The target is translation initiation factor 1A from Candidatus Pacearchaeota archaeon.

Target sequence: MKKPVKKKQYGHHRGERPREGDGPVRVKKPREGEFVGLIVQRYGGNRMEVQCNDGKVRNGRVPGRYRRKLWLRPGDFVIVVPWEDNDEKADVVFKYQKNQKNALKKAGLVNDEMVSGF

Starting nanobody, numbered sequentially along the chain: QVQLVESGGGLVQAGGSLRLSCAVSGRTLDIYAVGWFRQAPGKEREFVAGIFWSDGTTYVADSAKGRFTISRDNAKNSVYLQMDSLKPEDTALYYCAAKERPKHPGESYRGSPIYWGQGTQVTVSS

The predicted pose of the binder on its target:
């Protein structure tokens, strides 16, 4: 079909299909001092509540250079950089794709606590 | 404090359906997430499905994906677990739980209290 494909034709094989079957999915890892976080809710003013994998909840924001690139929703996984002078705040600098949740869990970067909210 | 009252458990044949309800009351603005857990005899309690309180984002455990749906009725402050295509291995005591949000940025969410309901029994016969 066109146009949209089901497939059989897009099939369970896809030459350029992402990576679902291409062995271990590599995920971008946070650098030292950075954390993986889960967006829990939005605040006003381009701020959001981020549940981080170090056990803290931070007030995140998207820096200006990323505002048009990072469209964040609750449930998204991100990398955050805490502010040097205020660990309660952080910049969101990267958004994972939705199909990377399992790879993040395998890498130990997220766990069931983060995903379930418990 | 938050109070949770489950209902809707019972005996059902394999392939059947049940809907569990959890009435949530008290200080619901302090809730971070509500979820369902279950515990079968001789097994550890396990997460089944959860819903984040602020925006309603849901997560369903792999063992229940495609068969169970969690939802919330904001007007009634109730959370539901619709269980379809039930199997004997779904037999368990089902608990509603609510996780309290951290009070301030920078606090650990791992220390936040979890409130538990009393549990409701679901038994699925062959």
């Amino acid at each position: 079909m066109k146009k949209p494909v089901k497939k059989k034709q897009y099939g369970h094989h896809r030459g350029e299909r992402p990576r679902e079957g291409d062995g271990p999915v590599r995920v971008k890892k946070p650098r030292e001092g950075e954390f993986v976080g889960l967006i829990v809710q939005r605040y006003g003013g381009n701020r959001m509540e981020v549940q981080c994998n170090d056990g803290k909840v931070r007030n995140g924001r998207v820096p200006g250079r990323y505002r048009r690139k990072l469209w964040l929703r609750p449930g998204d996984f991100v990398i955050v950089v805490p502010w040097e002078d205020n660990d309660e705040k952080a910049d969101v600098v990267f958004k994972y794709q939705k199909n990377q949740k399992n790879a993040l869990k395998k890498a130990g970067l997220v766990n069931d606590e983060m995903v379930s909210g418990f | 404090q938050v109070q949770l009252v489950e209902s809707g458990g019972g005996l059902v044949q394999a392939g059947g359906s049940l809907r569990l309800s959890c009435a949530v009351s008290g200080r619901t603005l302090d809730i971070y997430a509500v979820g369902w857990f279950r515990q079968a005899p001789g097994k550890e309690r396990e997460f089944v499905a959860g819903i984040f309180w602020s925006d309603g984002t849901t997560y369903v455990a792999d063992s229940a994906k495609g068969r169970f749906t969690i939802s919330r009725d904001n007007a009634k402050n109730s959370v539901y677990l619709q269980m379809d295509s039930l199997k004997p291995e779904d037999t368990a005591l089902y608990y509603c739980a609510a996780k309290e949000r951290p009070k301030h940025p920078g606090e650990s969410y791992r220390g936040s209290p979890i409130y538990w309901g009393q549990g409701t029994q679901v038994t699925v016969s062959s």

All structures and binding outcomes here come from prediction rather than measurement.

## Variant 1

Problem: What do Y32N, F52S and G106L, one substitution in each binder CDR, do together?

Solution: They are predicted to be tolerated, and the baseline stays. The smaller side chains give up aromatic packing around target V40 and a hydrogen bond to target Q51. The nanobody adopts another pose, with position 106 leaving target V57 for R42 and R73, which may compensate.

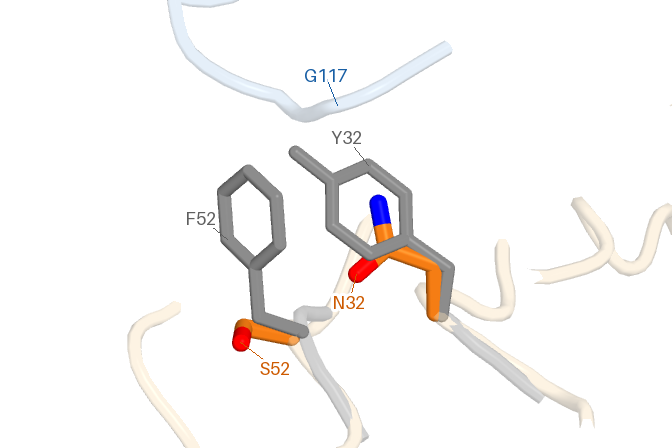
F52S and Y32N near target G117, with the old binder overlaid on the new pose, old side chains gray, new ones orange and target residues blue. Dashes in these pictures mark polar contacts in a single prediction; the discussion ignores those that don't recur across predictions.

## Variant 2

Problem: How does CDR2 respond to F52L, S54I and T57L?

Solution: Predicted binding is about level, so none is kept. L52 only grazes the patch that phenylalanine covers, and binder Y32 loses its hydrogen bond to target Q51. I54 trades a hydrogen bond for hydrophobic contact with target V40 and P74, possibly offsetting those losses.

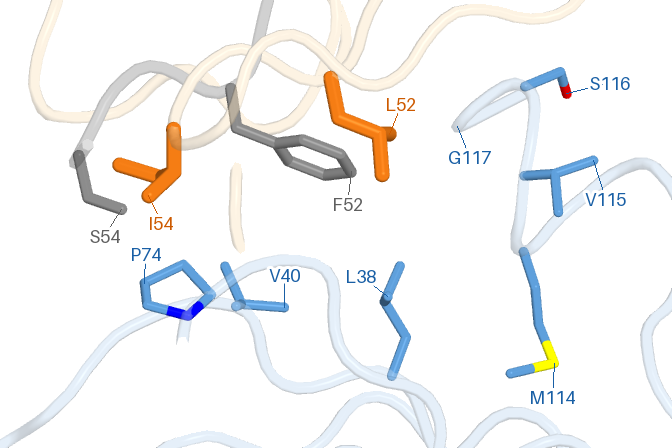
F52L and S54I beside target L38, V40, P74 and M114 through G117.

## Variant 3

Problem: What follows from Y59F in CDR2 with Y109F and R110G in CDR3?

Solution: This is a much poorer predicted binder, with no reliable pose. Both tyrosines lose their hydroxyls, and glycine cannot form the salt bridge from R110 to target E113. Any of these polar losses could be responsible.

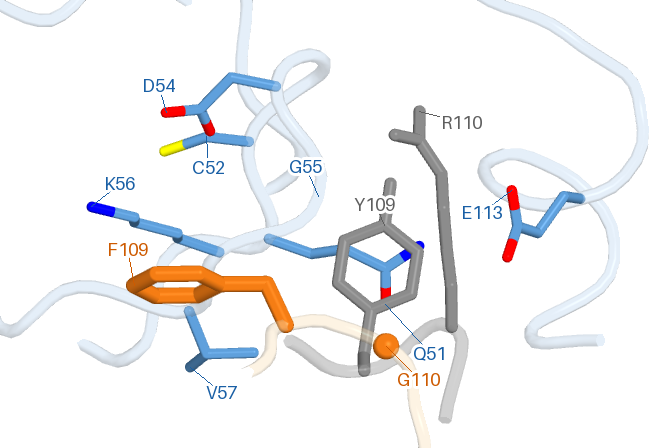
Y109F and R110G, overlaid on the earlier pose, near target Q51, G55 and E113.

## Variant 4

Problem: How does G35A in CDR1 fare with A97Y in CDR3?

Solution: The pair is predicted to be severely damaging and leaves the pose uncertain. Both small baseline residues lie beside target F118, so added bulk probably crowds its ring.

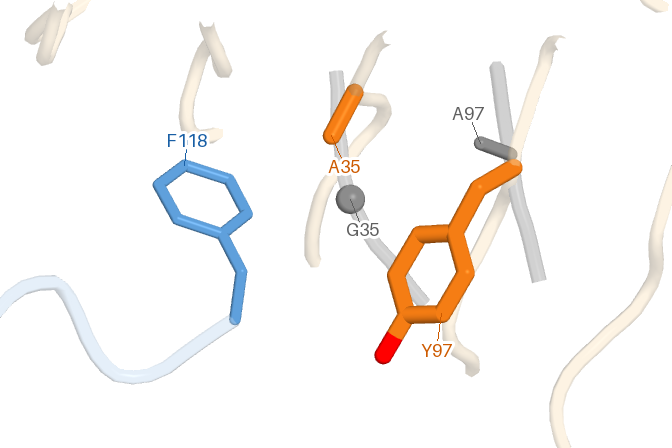
A97Y and G35A beside target F118.

## Variant 5

Problem: What happens with aliphatic replacements Y59L in CDR2 and P105V and Y109L in CDR3?

Solution: Predicted binding is far poorer, and no dependable complex emerges. In the baseline, Y59 rests on target V115 and S116, while Y109 spans target Q51, G55 through V57, and E113. Leucine may be unable to replace these broad rings.

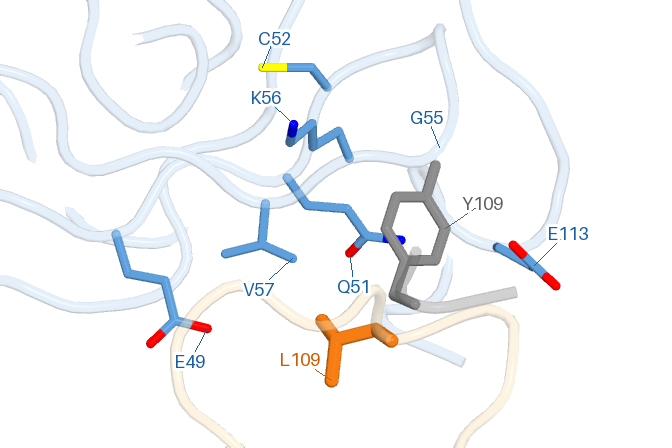
Y109L among target Q51, G55, K56, V57 and E113.

## Variant 6

Problem: What is the effect of Y32W in CDR1 with Y109D and I114L in CDR3?

Solution: The variant is a poorer predicted binder, its placement unresolved. Aspartate would put negative charge near target E113, a plausible penalty, though the other substitutions alter side chains touching target Q51 and F118.

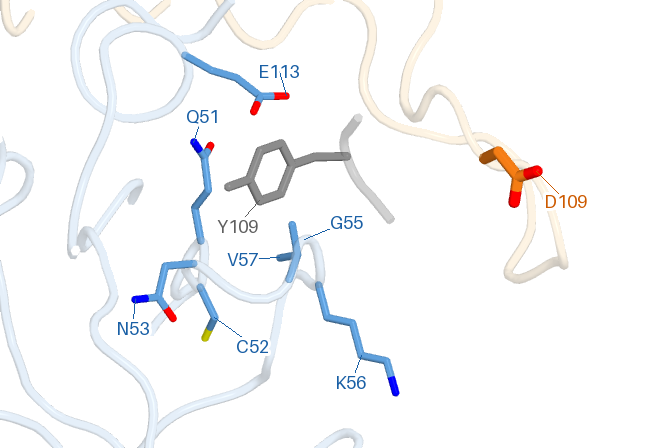
Y109D, overlaid on the earlier pose, near target Q51, V57 and E113.

## Variant 7

Problem: How do Y32I and A33W in CDR1 combine with R101Q in CDR3?

Solution: They are predicted to be highly damaging, without a trustworthy pose. Isoleucine cannot hydrogen-bond to target Q51, and glutamine cannot keep the salt bridge to target E49. Tryptophan may also crowd target F118.

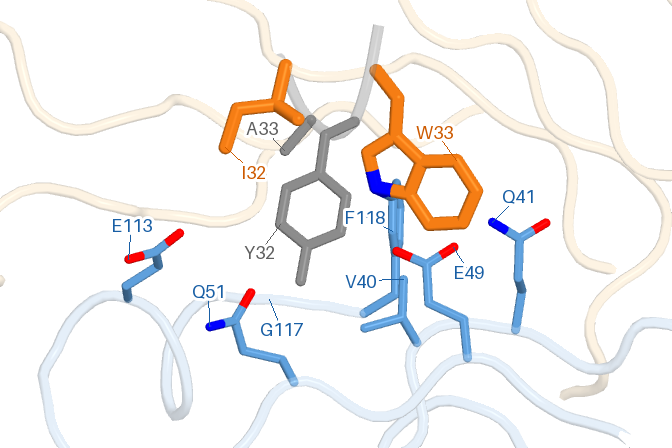
Y32I and A33W near target V40, Q51 and F118.

## Variant 8

Problem: What does T57L in CDR2 do alone?

Solution: It is predicted to be strongly advantageous and enters the baseline. Threonine merely brushes target P74 and G75, whereas leucine settles against both and reaches L38. A longer, nonpolar side chain appears to suit this hydrophobic patch. Its companions in variant 2 presumably mask the benefit.

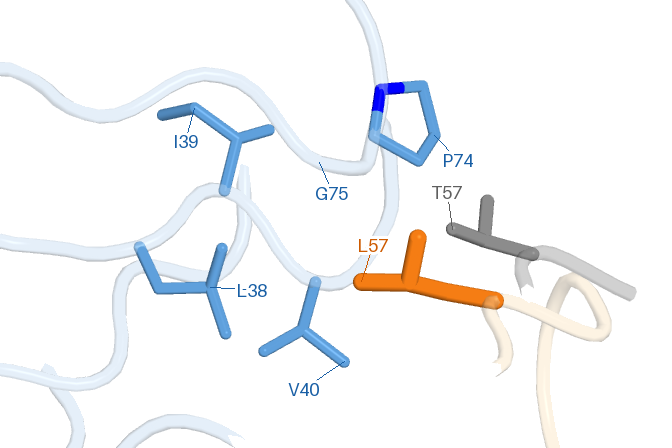
T57L beside target L38, P74 and G75.

## Variant 9

Problem: With L57 in place, how does F52L in CDR2 fare?

Solution: It gives a much poorer predicted binder. Phenylalanine bridges target L38 and V40 and the stretch from V115 to G117, while leucine retains only V40. The ring's breadth seems important in this version of the loop.

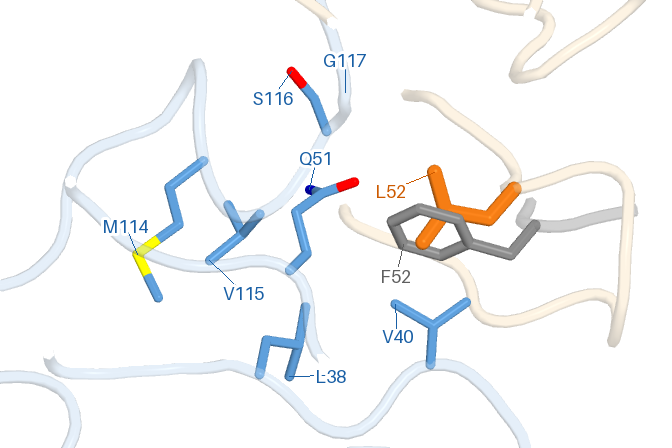
F52L near target L38, V40 and M114 through G117.

## Variant 10

Problem: What comes of Y32H in CDR1 with K99Y in CDR3?

Solution: The pair is predicted to be very damaging, and its docking is uncertain. Histidine may fall short of target Q51, which Y32 hydrogen-bonds, and a rigid tyrosine may not fit where flexible K99 lies along target F118.

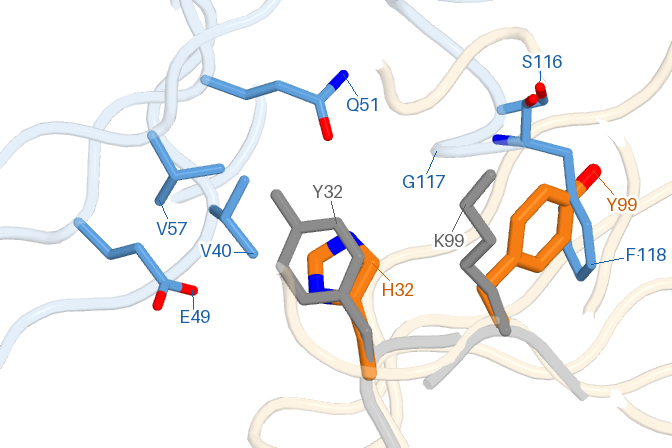
Y32H and K99Y, overlaid on the earlier pose, near target Q51 and F118.

## Variant 11

Problem: What if S54G and D55G remove neighboring CDR2 side chains?

Solution: This is a better predicted binder and becomes the baseline. Both positions largely release target Q41, but adjacent binder W53 gains contact with target V40 and a hydrogen bond to E49. Glycine's flexibility may let the loop resettle, outweighing lost hydrogen bonds to target Q51 and D112.

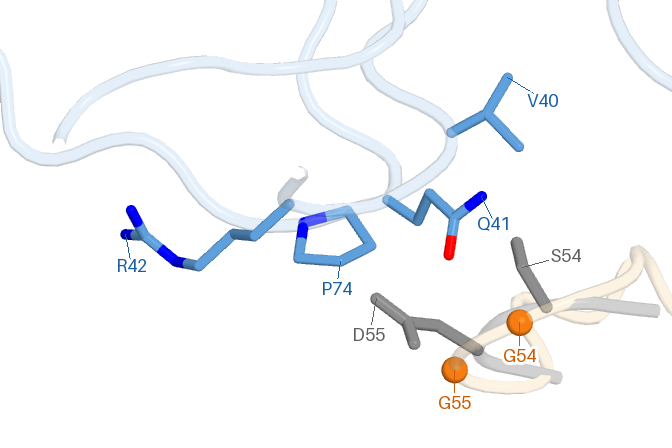
D55G and S54G near target V40, Q41, R42 and P74.

## Variant 12

Problem: How do G35S, G54Q and P105Y, spread across the CDRs, perform?

Solution: They are predicted to be severely damaging. S35 meets target F118 and Y105 adds target V57, but binder A33 loses F118 and K99 loses its salt bridge to target E113. Disturbance around F118 may cost more than the new contacts return.

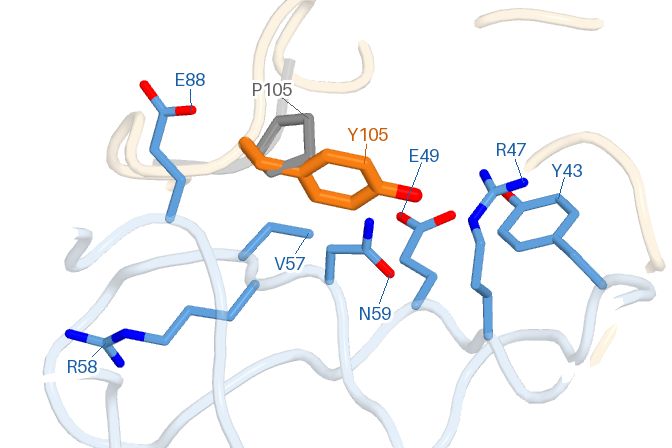
P105Y beside target V57, R58, N59 and E88.

## Variant 13

Problem: What do T58S in CDR2 and H104K and S108D in CDR3 change?

Solution: They are predicted to be tolerated but are not kept. Positions 58 and 104 hardly engage the target. D108 touches target G55 without serine's hydrogen bond, and binder R110 swaps its salt bridge with target E113 for a hydrogen bond to the target D54 backbone, apparently an even exchange.

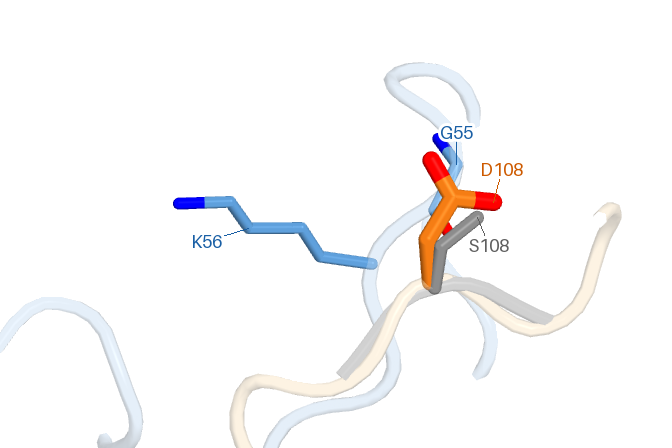
S108D beside target G55 and K56.

## Variant 14

Problem: How does F52L in CDR2 fare alongside R101T and P105V in CDR3?

Solution: Predicted binding is far poorer. L52 again holds only target V40, T101 forfeits the salt bridge to target E49, and V105 releases target R58 and N59. Binder W53 also loses contacts, so the cost may be shared between loops.

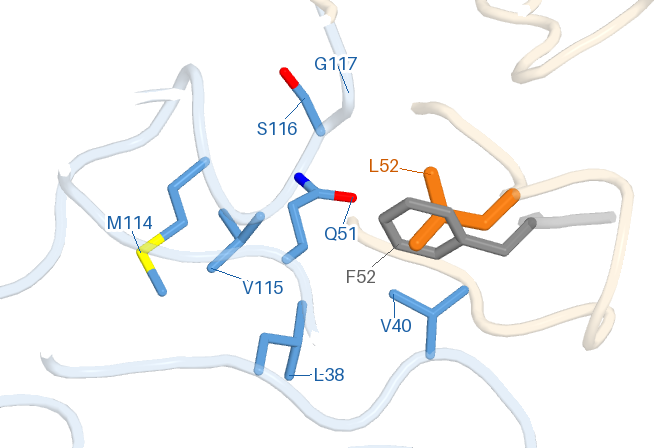
F52L among target L38, V40, Q51 and M114 through G117.

## Variant 15

Problem: What results from G106V and I114F in CDR3?

Solution: The variant is a much poorer predicted binder. Binder positions 106 and 107 lose their backbone hydrogen bonds to target V57, perhaps because branched valine resists glycine's conformation. G106L also loses this bond in variant 1, but in a different pose. F114 still touches target F118, though binder A97 no longer does.

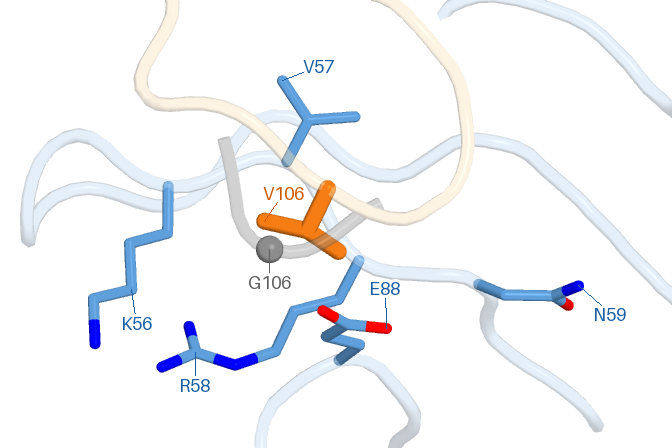
G106V near target K56 through N59 and E88.

## Variant 16

Problem: What happens when L29S in CDR1 joins F52L in CDR2 and S108D in CDR3?

Solution: The combination is predicted to be advantageous and becomes the baseline. L52 now lies against target V40 and P74, D108 touches target G55, and S29 makes no lasting contact. Binder Y32 gains target Q51 and a hydrogen bond to the G117 backbone, possibly replacing phenylalanine's hold there, while W53 loses contacts. The contacts do not fully explain the contrast with variant 9, and no single substitution can take credit.

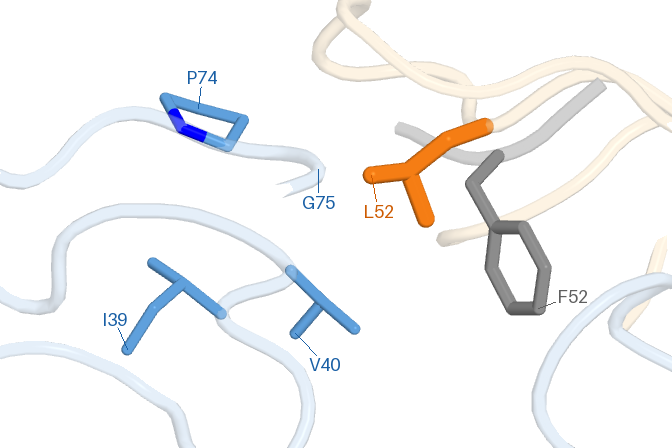
F52L near target I39, V40, P74 and G75, with the old binder overlaid on the new pose.

## Variant 17

Problem: How does CDR3 take the hydrophobic substitutions A97V, K99M and D108M?

Solution: They are predicted to be highly damaging. V97 and M99 still touch target F118, and M108 adds target K56. However, M99 lacks lysine's salt bridge to target E113 and hydrogen bond to the G117 backbone, which nonpolar contact probably cannot replace.

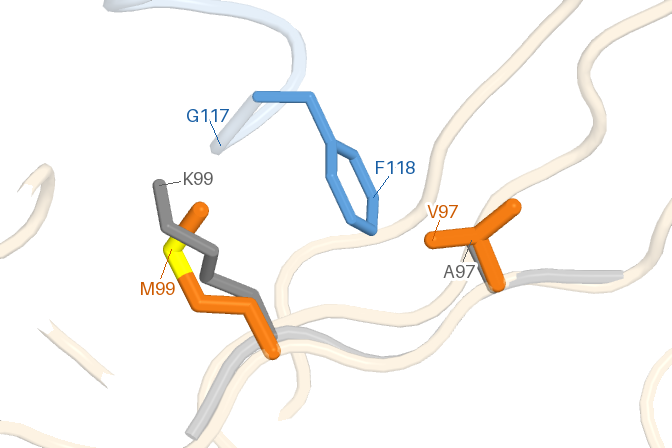
K99M and A97V near target G117 and F118, with the old binder overlaid on the new pose.

## What the predictions favor

The best design is variant 16, a far better predicted binder than the start, with a confidently modelled interface. It carries L29S, F52L, S54G, D55G, T57L and S108D.

Final sequence: QVQLVESGGGLVQAGGSLRLSCAVSGRTSDIYAVGWFRQAPGKEREFVAGILWGGGLTYVADSAKGRFTISRDNAKNSVYLQMDSLKPEDTALYYCAAKERPKHPGEDYRGSPIYWGQGTQVTVSS

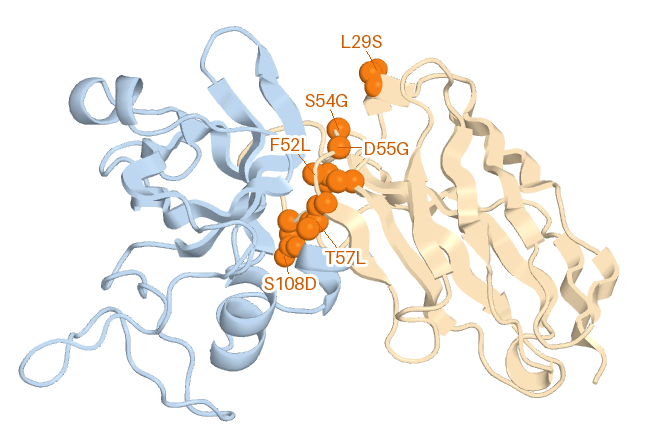
The final complex, with the target pale blue, the binder pale orange and side chains that differ from the start as orange spheres.

The predictions favor a snug pocket for target F118, built from binder F37, F47, a small A97, K99 and I114. In CDR2, they favor leucine at 57 against the hydrophobic patch around target L38, the only gain traced to a single substitution, and paired glycines at 54 and 55. Whether position 52 does better with phenylalanine or leucine depends on the other substitutions.

They also favor positive charges at binder 99 and 101, facing target E113 and E49, and tyrosines at 32, 59 and 109 that combine packing with hydrogen bonds. Binder G106 and E107 pair their backbones with target V57. Although this evidence comes from combined substitutions, the predictions argue against crowding the F118 pocket, neutralizing those charges, replacing Y109 or disrupting that backbone pairing.